# Side-chain changes in a nanobody designed against Tpau_2998

The target is Tpau_2998, a protein from Tsukamurella. The sequence used here may represent a single domain of it.

Target sequence: MQPVESSAIEAAGYDPAEQILALRFTGGATYLYYEVPPEVFDDLLAAESTGRFVNGIVKPRFRAVAL

The site consists mostly of beta strands, where small alanines and larger hydrophobic side chains lie among charged residues. The binder is a nanobody, a single antibody domain whose framework carries the loops CDR1, CDR2 and CDR3.

Starting nanobody: EVQLVESGGGLVQPGGSLRLSCAASGRTFGIVVMAWFRQAPGQEREFVAGIAVNIGEELYADSVRGRFTNSRDNSKNTLYLQMNSLRAEDTAVYYCAALELGRDSSTGRLFIVFYWGQGTLVTVSS

Predicted complex (target, then binder):
């Protein structure tokens, strides 16, 4: 319906110049992840489970701030 | 498309104050977050303060909480950052950012677009 994968992620975006990944969760919370290589964003978009990719790859590897 | 223009930076002594402004123009109806970031030499760009526009929630980095106050002028699409009790470690180029939530009309999927201003330099030096 809304997200590509069914977990809590509503939207994603990526700034290649600053290498910042934005993830917006259902309910409106937005997290920024720093120093994210562009191939990680490409892999996120291609993942069968966006939620599992974020929990298994993104969160353990990259620093984050909650907005 | 959204354009952001920062102003208000300058040289100030420790303990002083500055007020930064960020004027947003263009297609601003889709903006869901407006925020301030800063970047000191040799460091990555870091979050300072932000407003979740549709919720109205204000968020602050721990390093500035209690000293900086974020605010927004609804009539002018302008974000302000009041910086008080400034310290040398606050020296940086300050950037305004906006996050736009868009929808791909062909797939219905939501995506985030980043917009950045050009930055305004704040120097805190005795």
């Amino acid at each position: 319906m809304q997200p590509v994968e069914s977990s809590a992620i509503e939207a994603a975006g990526y700034d290649p110049a600053e290498q910042i990944l934005a993830l917006r969760f259902t309910g409106g919370a937005t997290y920024l992840y720093y120093e994210v290589p562009p191939e990680v964003f490409d892999d996120l978009l291609a993942a069968e489970s966006t939620g599992r990719f974020v929990n298994g790859i993104v969160k353990p590897r990259f620093r984050a701030v909650a907005l | 498309e959204v354009q952001l223009v920062e102003s208000g930076g300058g040289l100030v002594q420790p303990g002083g104050s500055l007020r930064l402004s960020c004027a947003a123009s263009g297609r601003t109806f889709g903006i869901v977050v407006m925020a301030w970031f800063r970047q000191a030499p040799g460091q990555e760009r870091e979050f300072v303060a932000g407003i979740a526009v549709n919720i109205g929630e204000e968020l602050y980095a721990d390093s500035v909480r209690g000293r900086f106050t974020n605010s927004r002028d609804n009539s002018k699409n302008t974000l302000y950052l009041q910086m008080n009790s400034l310290r040398a470690e606050d020296t940086a180029v300050y950037y305004c950012a906006a996050l736009e939530l868009g929808r791909d009309s062909s797939t219905g999927r939501l995506f985030i677009v980043f917009y950045w201003g050009q930055g305004t330099l704040v120097t805190v030096s005795s």

Residues are numbered sequentially along each chain, not by an antibody scheme. At the start, I112 in CDR3 lies against target A11, A12, A22 and R24, and its backbone hydrogen bonds to that of A12. Binder F114 and W116 cover the region around target D15 and I20, while binder R45 forms a salt bridge with target E18. Binder V32 and L101 lean on target R24, and binder V33, F47 and L59 gather around target L67.

All structures and binding changes described here are a computer model's predictions rather than observations. Each mutant is made from, and compared with, the best design so far, which we call the template.

## L110->W

With L110->W in CDR3, predicted affinity stays about the same. Leucine rests against target E10, whereas tryptophan rests against neighboring A11. The larger side chain appears simply to trade one contact for another, and the starting design remains the template.

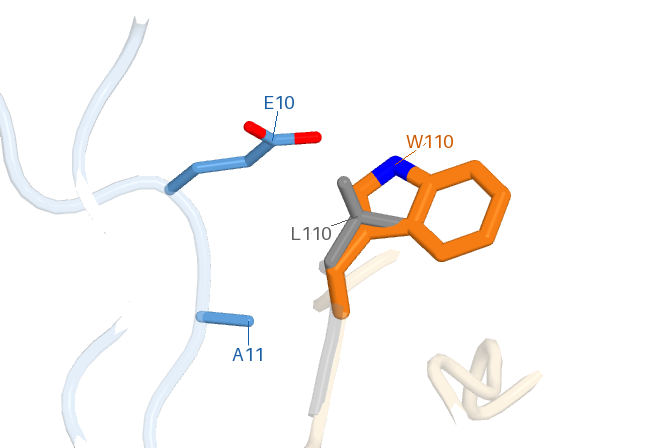
L110->W beside target E10 and A11, with the old side chain in gray, the new one in orange and target residues in blue. Each close-up shows one of several predicted models, with close polar atoms joined by dashes; the description keeps to bonds found in a majority of the models.

## L110->E

L110->E is predicted to have little effect on binding. The leucine's contact with target E10 gives way to a close approach of negative charges. Such charges repel, so the lack of a penalty suggests that water screens them or that the side chain has room to move. We keep the template.

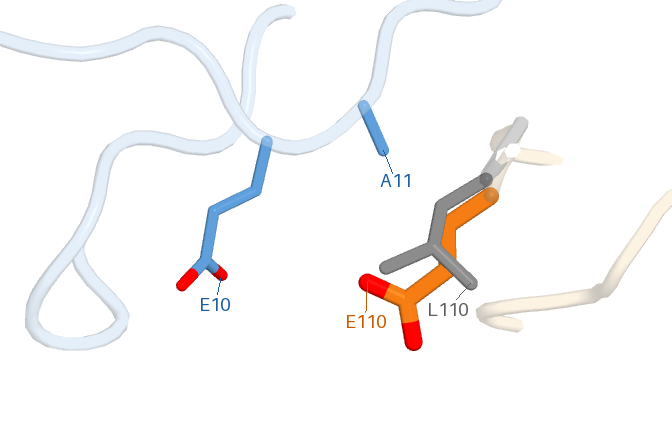
L110->E with target E10 and A11.

## G30->N + A52->N

Together, G30->N in CDR1 and A52->N in CDR2 are predicted to boost binding. Position 30 has no lasting contact with the target before or after. Alanine 52 has none either, but asparagine there hydrogen bonds to the backbone of target G28 and L67 and sits against L67. A short amide suits exposed backbone because it can both donate and accept hydrogen bonds.

Nearby, binder V33 now meets target T30 and binder N54 hydrogen bonds to target R24, although binder I112 loses touch with that arginine. The contacts point to position 52 as the likely source of the gain, but neither change is tested alone. Both enter the new template.

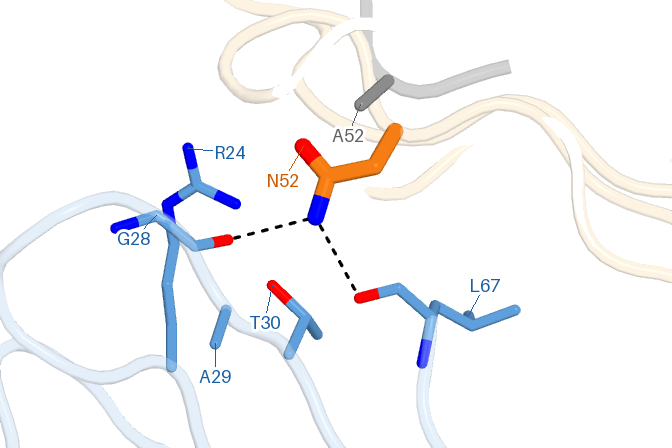
A52->N among target R24, G28, A29, T30 and L67.

## F29->S + N52->L

Predicted affinity falls sharply with F29->S + N52->L. Binder position 29 stays clear of the target in both forms. At 52, leucine's side chain cannot hydrogen bond to the backbone of target G28 and L67, and it ends up against target Y34 as the nanobody shifts position. Binder V32 and V33 also part from target R24 and T30, respectively. Losing the amide plausibly removes an anchor, though serine 29 could also affect the shape of CDR1. Neither change is kept.

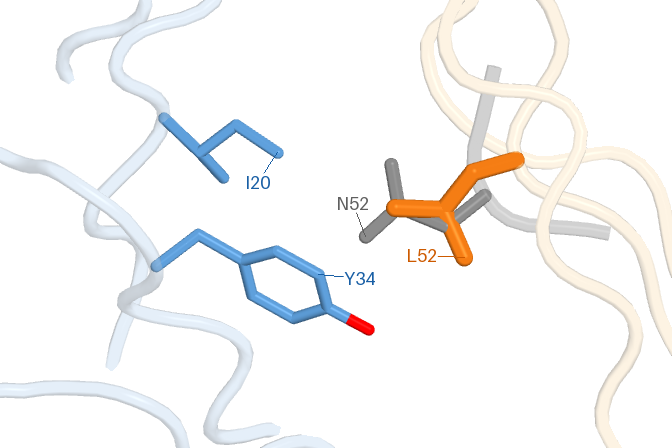
N52->L with target I20 and Y34, the old binder superimposed on the new pose.

## L110->K + F111->L

The pair L110->K + F111->L leaves predicted affinity roughly level. Lysine lies along target E10 and A11 and forms a salt bridge with E10, while either residue at 111 only grazes target A11 and A12. Elsewhere, binder E44 pairs with target R63 and binder R109 engages target L45. These additions bring no clear benefit, perhaps because surface charges give up favorable interactions with water in order to pair. The template stands.

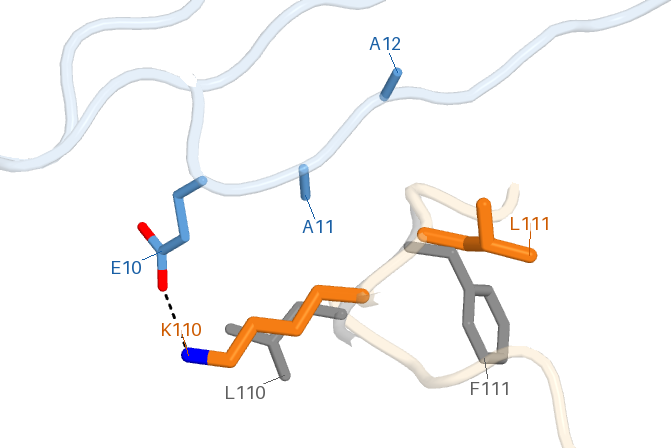
L110->K + F111->L near target E10, A11 and A12.

## E57->Y

Predicted affinity rises with the single change E57->Y in CDR2. Glutamate has no stable partner on the target, but tyrosine settles against target L67. Binder L59 gives up its own contact with that leucine, and binder F37 gains one with target Y34. An aromatic ring offers a broad nonpolar face, which probably covers the leucine better than a carboxylate can. Y57 joins the template.

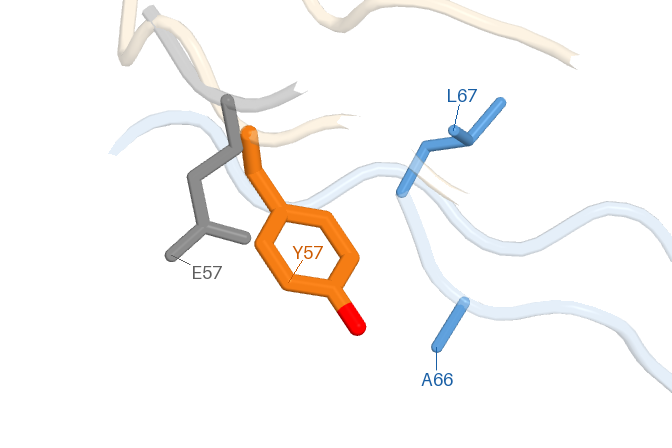
E57->Y next to target A66 and L67.

## N52->Q

N52->Q is predicted to diminish binding. Glutamine keeps the hydrogen bond to the backbone of target L67, but loses the bond to target G28 and the close fit against L67. Binder V33 leaves target T30, and binder F37 moves from target I20 and Y34 to L32, among other rearrangements. Since glutamine carries the same amide on a chain one carbon longer, the position seems to depend on reach as well as chemistry. Asparagine stays.

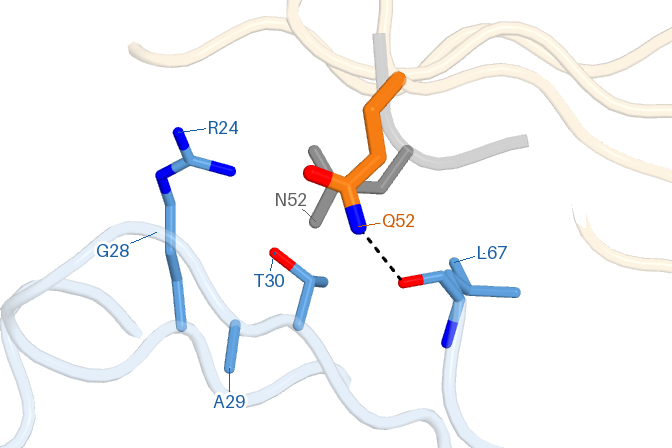
N52->Q with target R24, G28, A29, T30 and L67.

## L101->W + I112->W

With L101->W + I112->W in CDR3, predicted affinity falls steeply. In the template, both residues touch target R24, and I112 also fits against target A11, A12 and A22 while pairing with the A12 backbone. The mutant cannot be placed reliably on the target, so there are no new contacts to interpret. Crowding by the bulky indole rings is a reasonable guess, but we cannot assign it to either position. The mutant is set aside.

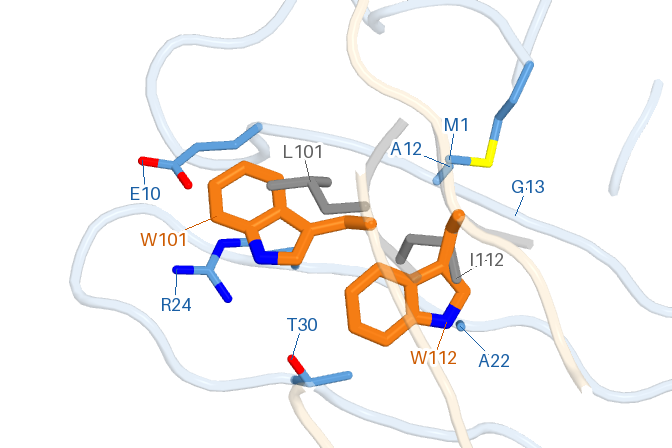
L101->W + I112->W with target M1, E10, A12, G13, A22, R24 and T30.

## L110->E

On the present template, L110->E makes little difference to predicted affinity. Glutamate touches target E10 as leucine does, while bringing a like charge close to it. The position again seems tolerant, and the template keeps leucine.

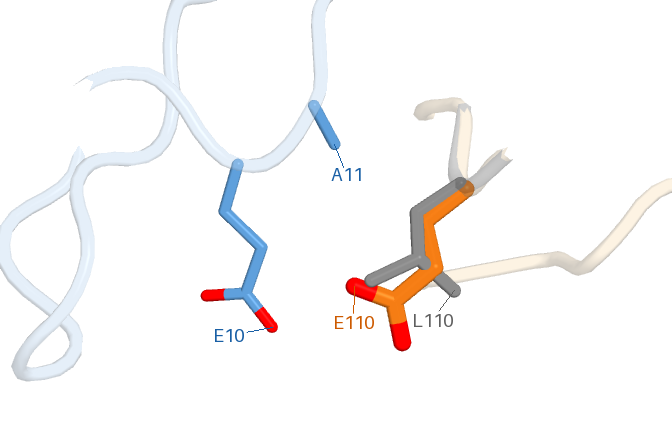
L110->E alongside target E10 and A11.

## N52->F + L59->R + L101->E + I112->F

The combination N52->F + L59->R + L101->E + I112->F is predicted to diminish binding. Several of its contacts look attractive. Arginine 59 leaves target V65 for A66 and L67 and hydrogen bonds to the L67 backbone. Glutamate 101 replaces nonpolar contact with a salt bridge to target R24. Phenylalanine 112 keeps the isoleucine's contacts and adds target G13.

However, phenylalanine 52 touches target L67 without the asparagine's hydrogen bonds, and binder V32, V33 and F37 lose target R24, T30 and Y34, respectively. These losses may outweigh the gains, although the four effects cannot be separated. None of the changes is carried forward.

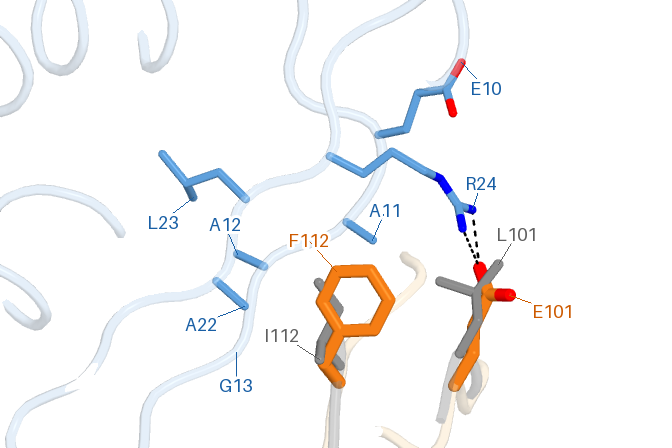
L101->E + I112->F with target E10, A11, A12, G13, A22, L23 and R24.

## V32->I + E100->K + S106->Y + F111->Y

For V32->I + E100->K + S106->Y + F111->Y, predicted affinity rises. Isoleucine 32 leans on target R24 as valine does, position 111 still only brushes target A11 and A12, and positions 100 and 106 make no persistent contact in either form. The contacts therefore do not explain the gain. A snugger fit at 32 or a better supported CDR3 is possible. All four changes pass into the template.

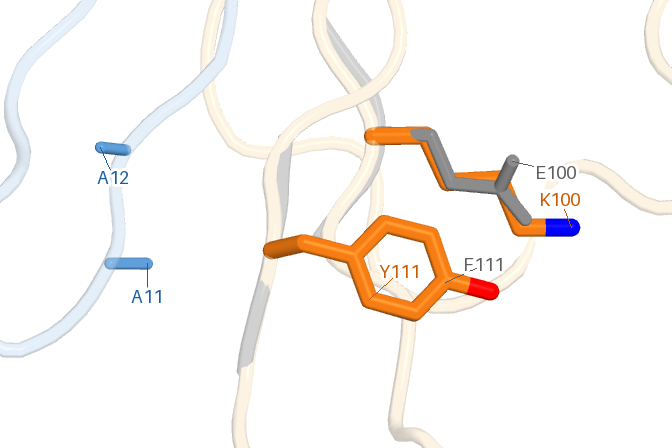
E100->K + F111->Y, shown with target A11 and A12.

## N52->I + Y111->W

N52->I + Y111->W is predicted to diminish binding greatly. Isoleucine stays against target L67 but cannot reproduce the hydrogen bonds to the target backbone. Binder V33 loses target T30, and binder N54 loses its bond to target R24. Tryptophan 111 does reach target L45, yet this and other new contacts apparently fail to compensate. The result fits the earlier replacements of N52, though the tryptophan may share responsibility. The template is unchanged.

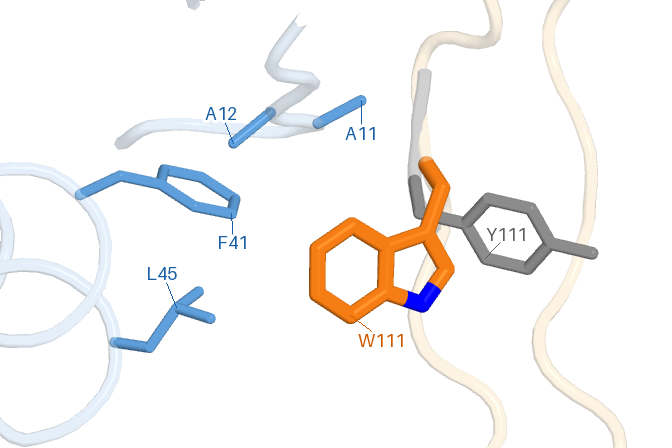
Y111->W with target A11, A12, F41 and L45.

## L59->V + L101->D

Predicted affinity falls when L59->V is combined with L101->D. The shorter valine keeps target L67 but no longer reaches target V65. Aspartate forms a salt bridge with target R24 in place of the leucine's nonpolar contact, while binder I32 and N54 both lose hold of that arginine. Arginine has a hydrocarbon stem as well as a charged tip, so pairing the charge may not repay the loss of its other partners. The smaller residue at 59 could also account for the fall. Both leucines stay.

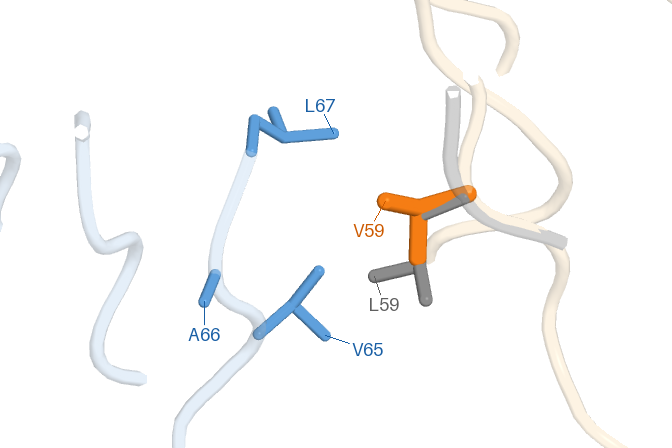
L59->V beside target V65, A66 and L67.

## F29->S + N54->D + Y57->H + E58->T

Predicted affinity holds about steady with F29->S + N54->D + Y57->H + E58->T. Aspartate 54 turns a hydrogen bond with target R24 into a salt bridge, while histidine 57 hardly reaches target L67, which tyrosine covers. Positions 29 and 58 remain without stable contacts. A gain and a loss may cancel, or all the effects may be small. We retain the template. That F29->S is tolerated here also suggests that N52->L is the more damaging member of their earlier pairing.

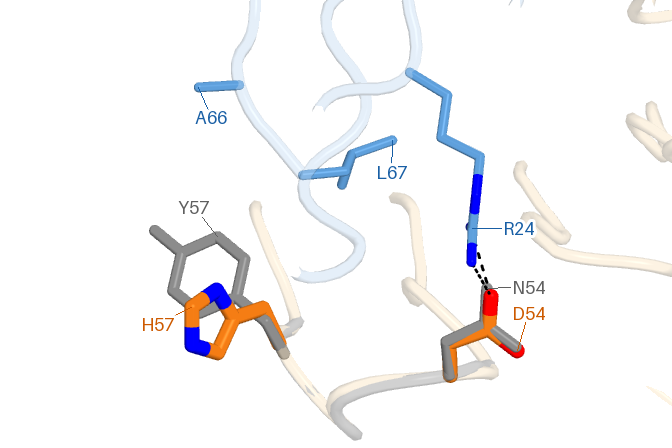
N54->D + Y57->H with target R24, A66 and L67.

## G50->L + L59->I

A large fall in predicted affinity follows G50->L + L59->I in CDR2. Glycine 50 only skims target L67, whereas leucine presses against it. Isoleucine 59 keeps target L67 but loses V65. Although some contacts appear elsewhere, binder V33 separates from target T30 and L67, and binder F37 from target I20. Glycine may leave space that the target's leucine needs, but the change at 59 could contribute too. Neither is adopted.

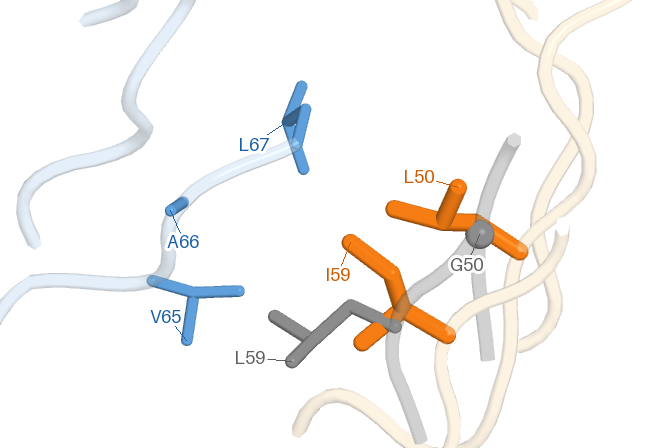
G50->L + L59->I near target V65, A66 and L67.

## L110->E

Made on this template, L110->E leaves predicted binding essentially unchanged. Leucine here makes only glancing contact with target E10, A11 and A12, so there is probably little to lose. Glutamate again sits near the like charge of target E10 without an evident cost. The change is not kept.

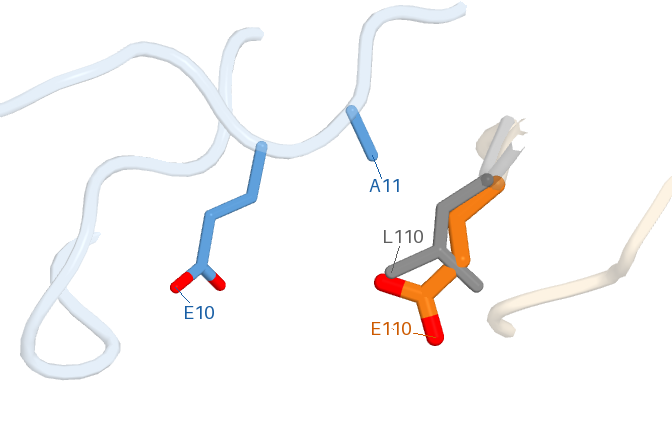
L110->E next to target E10 and A11.

## The resulting design

The best design overall is the template produced by V32->I + E100->K + S106->Y + F111->Y, which also carries G30->N + A52->N and E57->Y. Its predicted affinity is far above that of the starting nanobody, and its interface is modelled with confidence.

Final nanobody: EVQLVESGGGLVQPGGSLRLSCAASGRTFNIIVMAWFRQAPGQEREFVAGINVNIGYELYADSVRGRFTNSRDNSKNTLYLQMNSLRAEDTAVYYCAALKLGRDSYTGRLYIVFYWGQGTLVTVSS

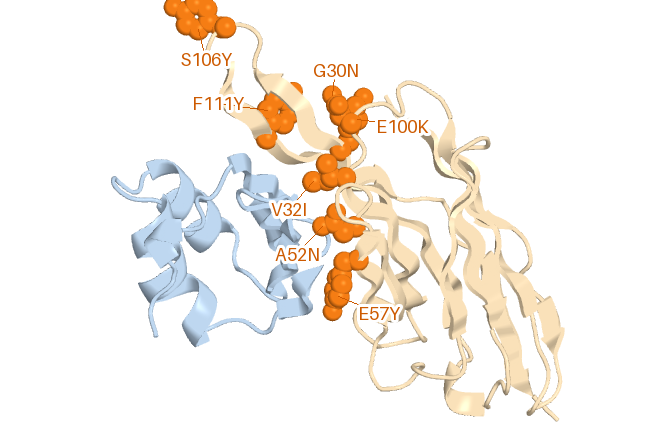
The whole final complex, with the target in pale blue, the binder in pale orange and side chains that differ from the start as orange spheres.

## What this target wants from a binder

The predictions favor a short amide at binder position 52, where asparagine reaches the backbone of target G28 and L67. Every mutant that replaces it has lower predicted affinity, even the one with glutamine alone. Around target L67 and V65, they favor nonpolar cover from binder V33, F47, L59 and Y57, probably with glycine at 50 to leave room. Of the adopted changes, only tyrosine 57 shows its benefit in isolation.

At target R24, the favored design supplies aliphatic side chains at binder positions 32 and 101 and a polar partner at 54. Binder I112 fits the target's alanine patch and pairs with its backbone. Binder F37, F114 and W116 place aromatic rings around target I20, and binder R45 pairs with target E18, although these four positions are never varied.

The predictions argue against tryptophans at both 101 and 112, and against combinations that put an acid at 101, fill position 50 or pull position 59 away from target V65. Position 110 accepts aromatic, acidic and basic residues with little effect. No mutant that adds a salt bridge improves on its template, so the predictions favor preserving close fit and hydrogen bonds to the target backbone over adding charge pairs.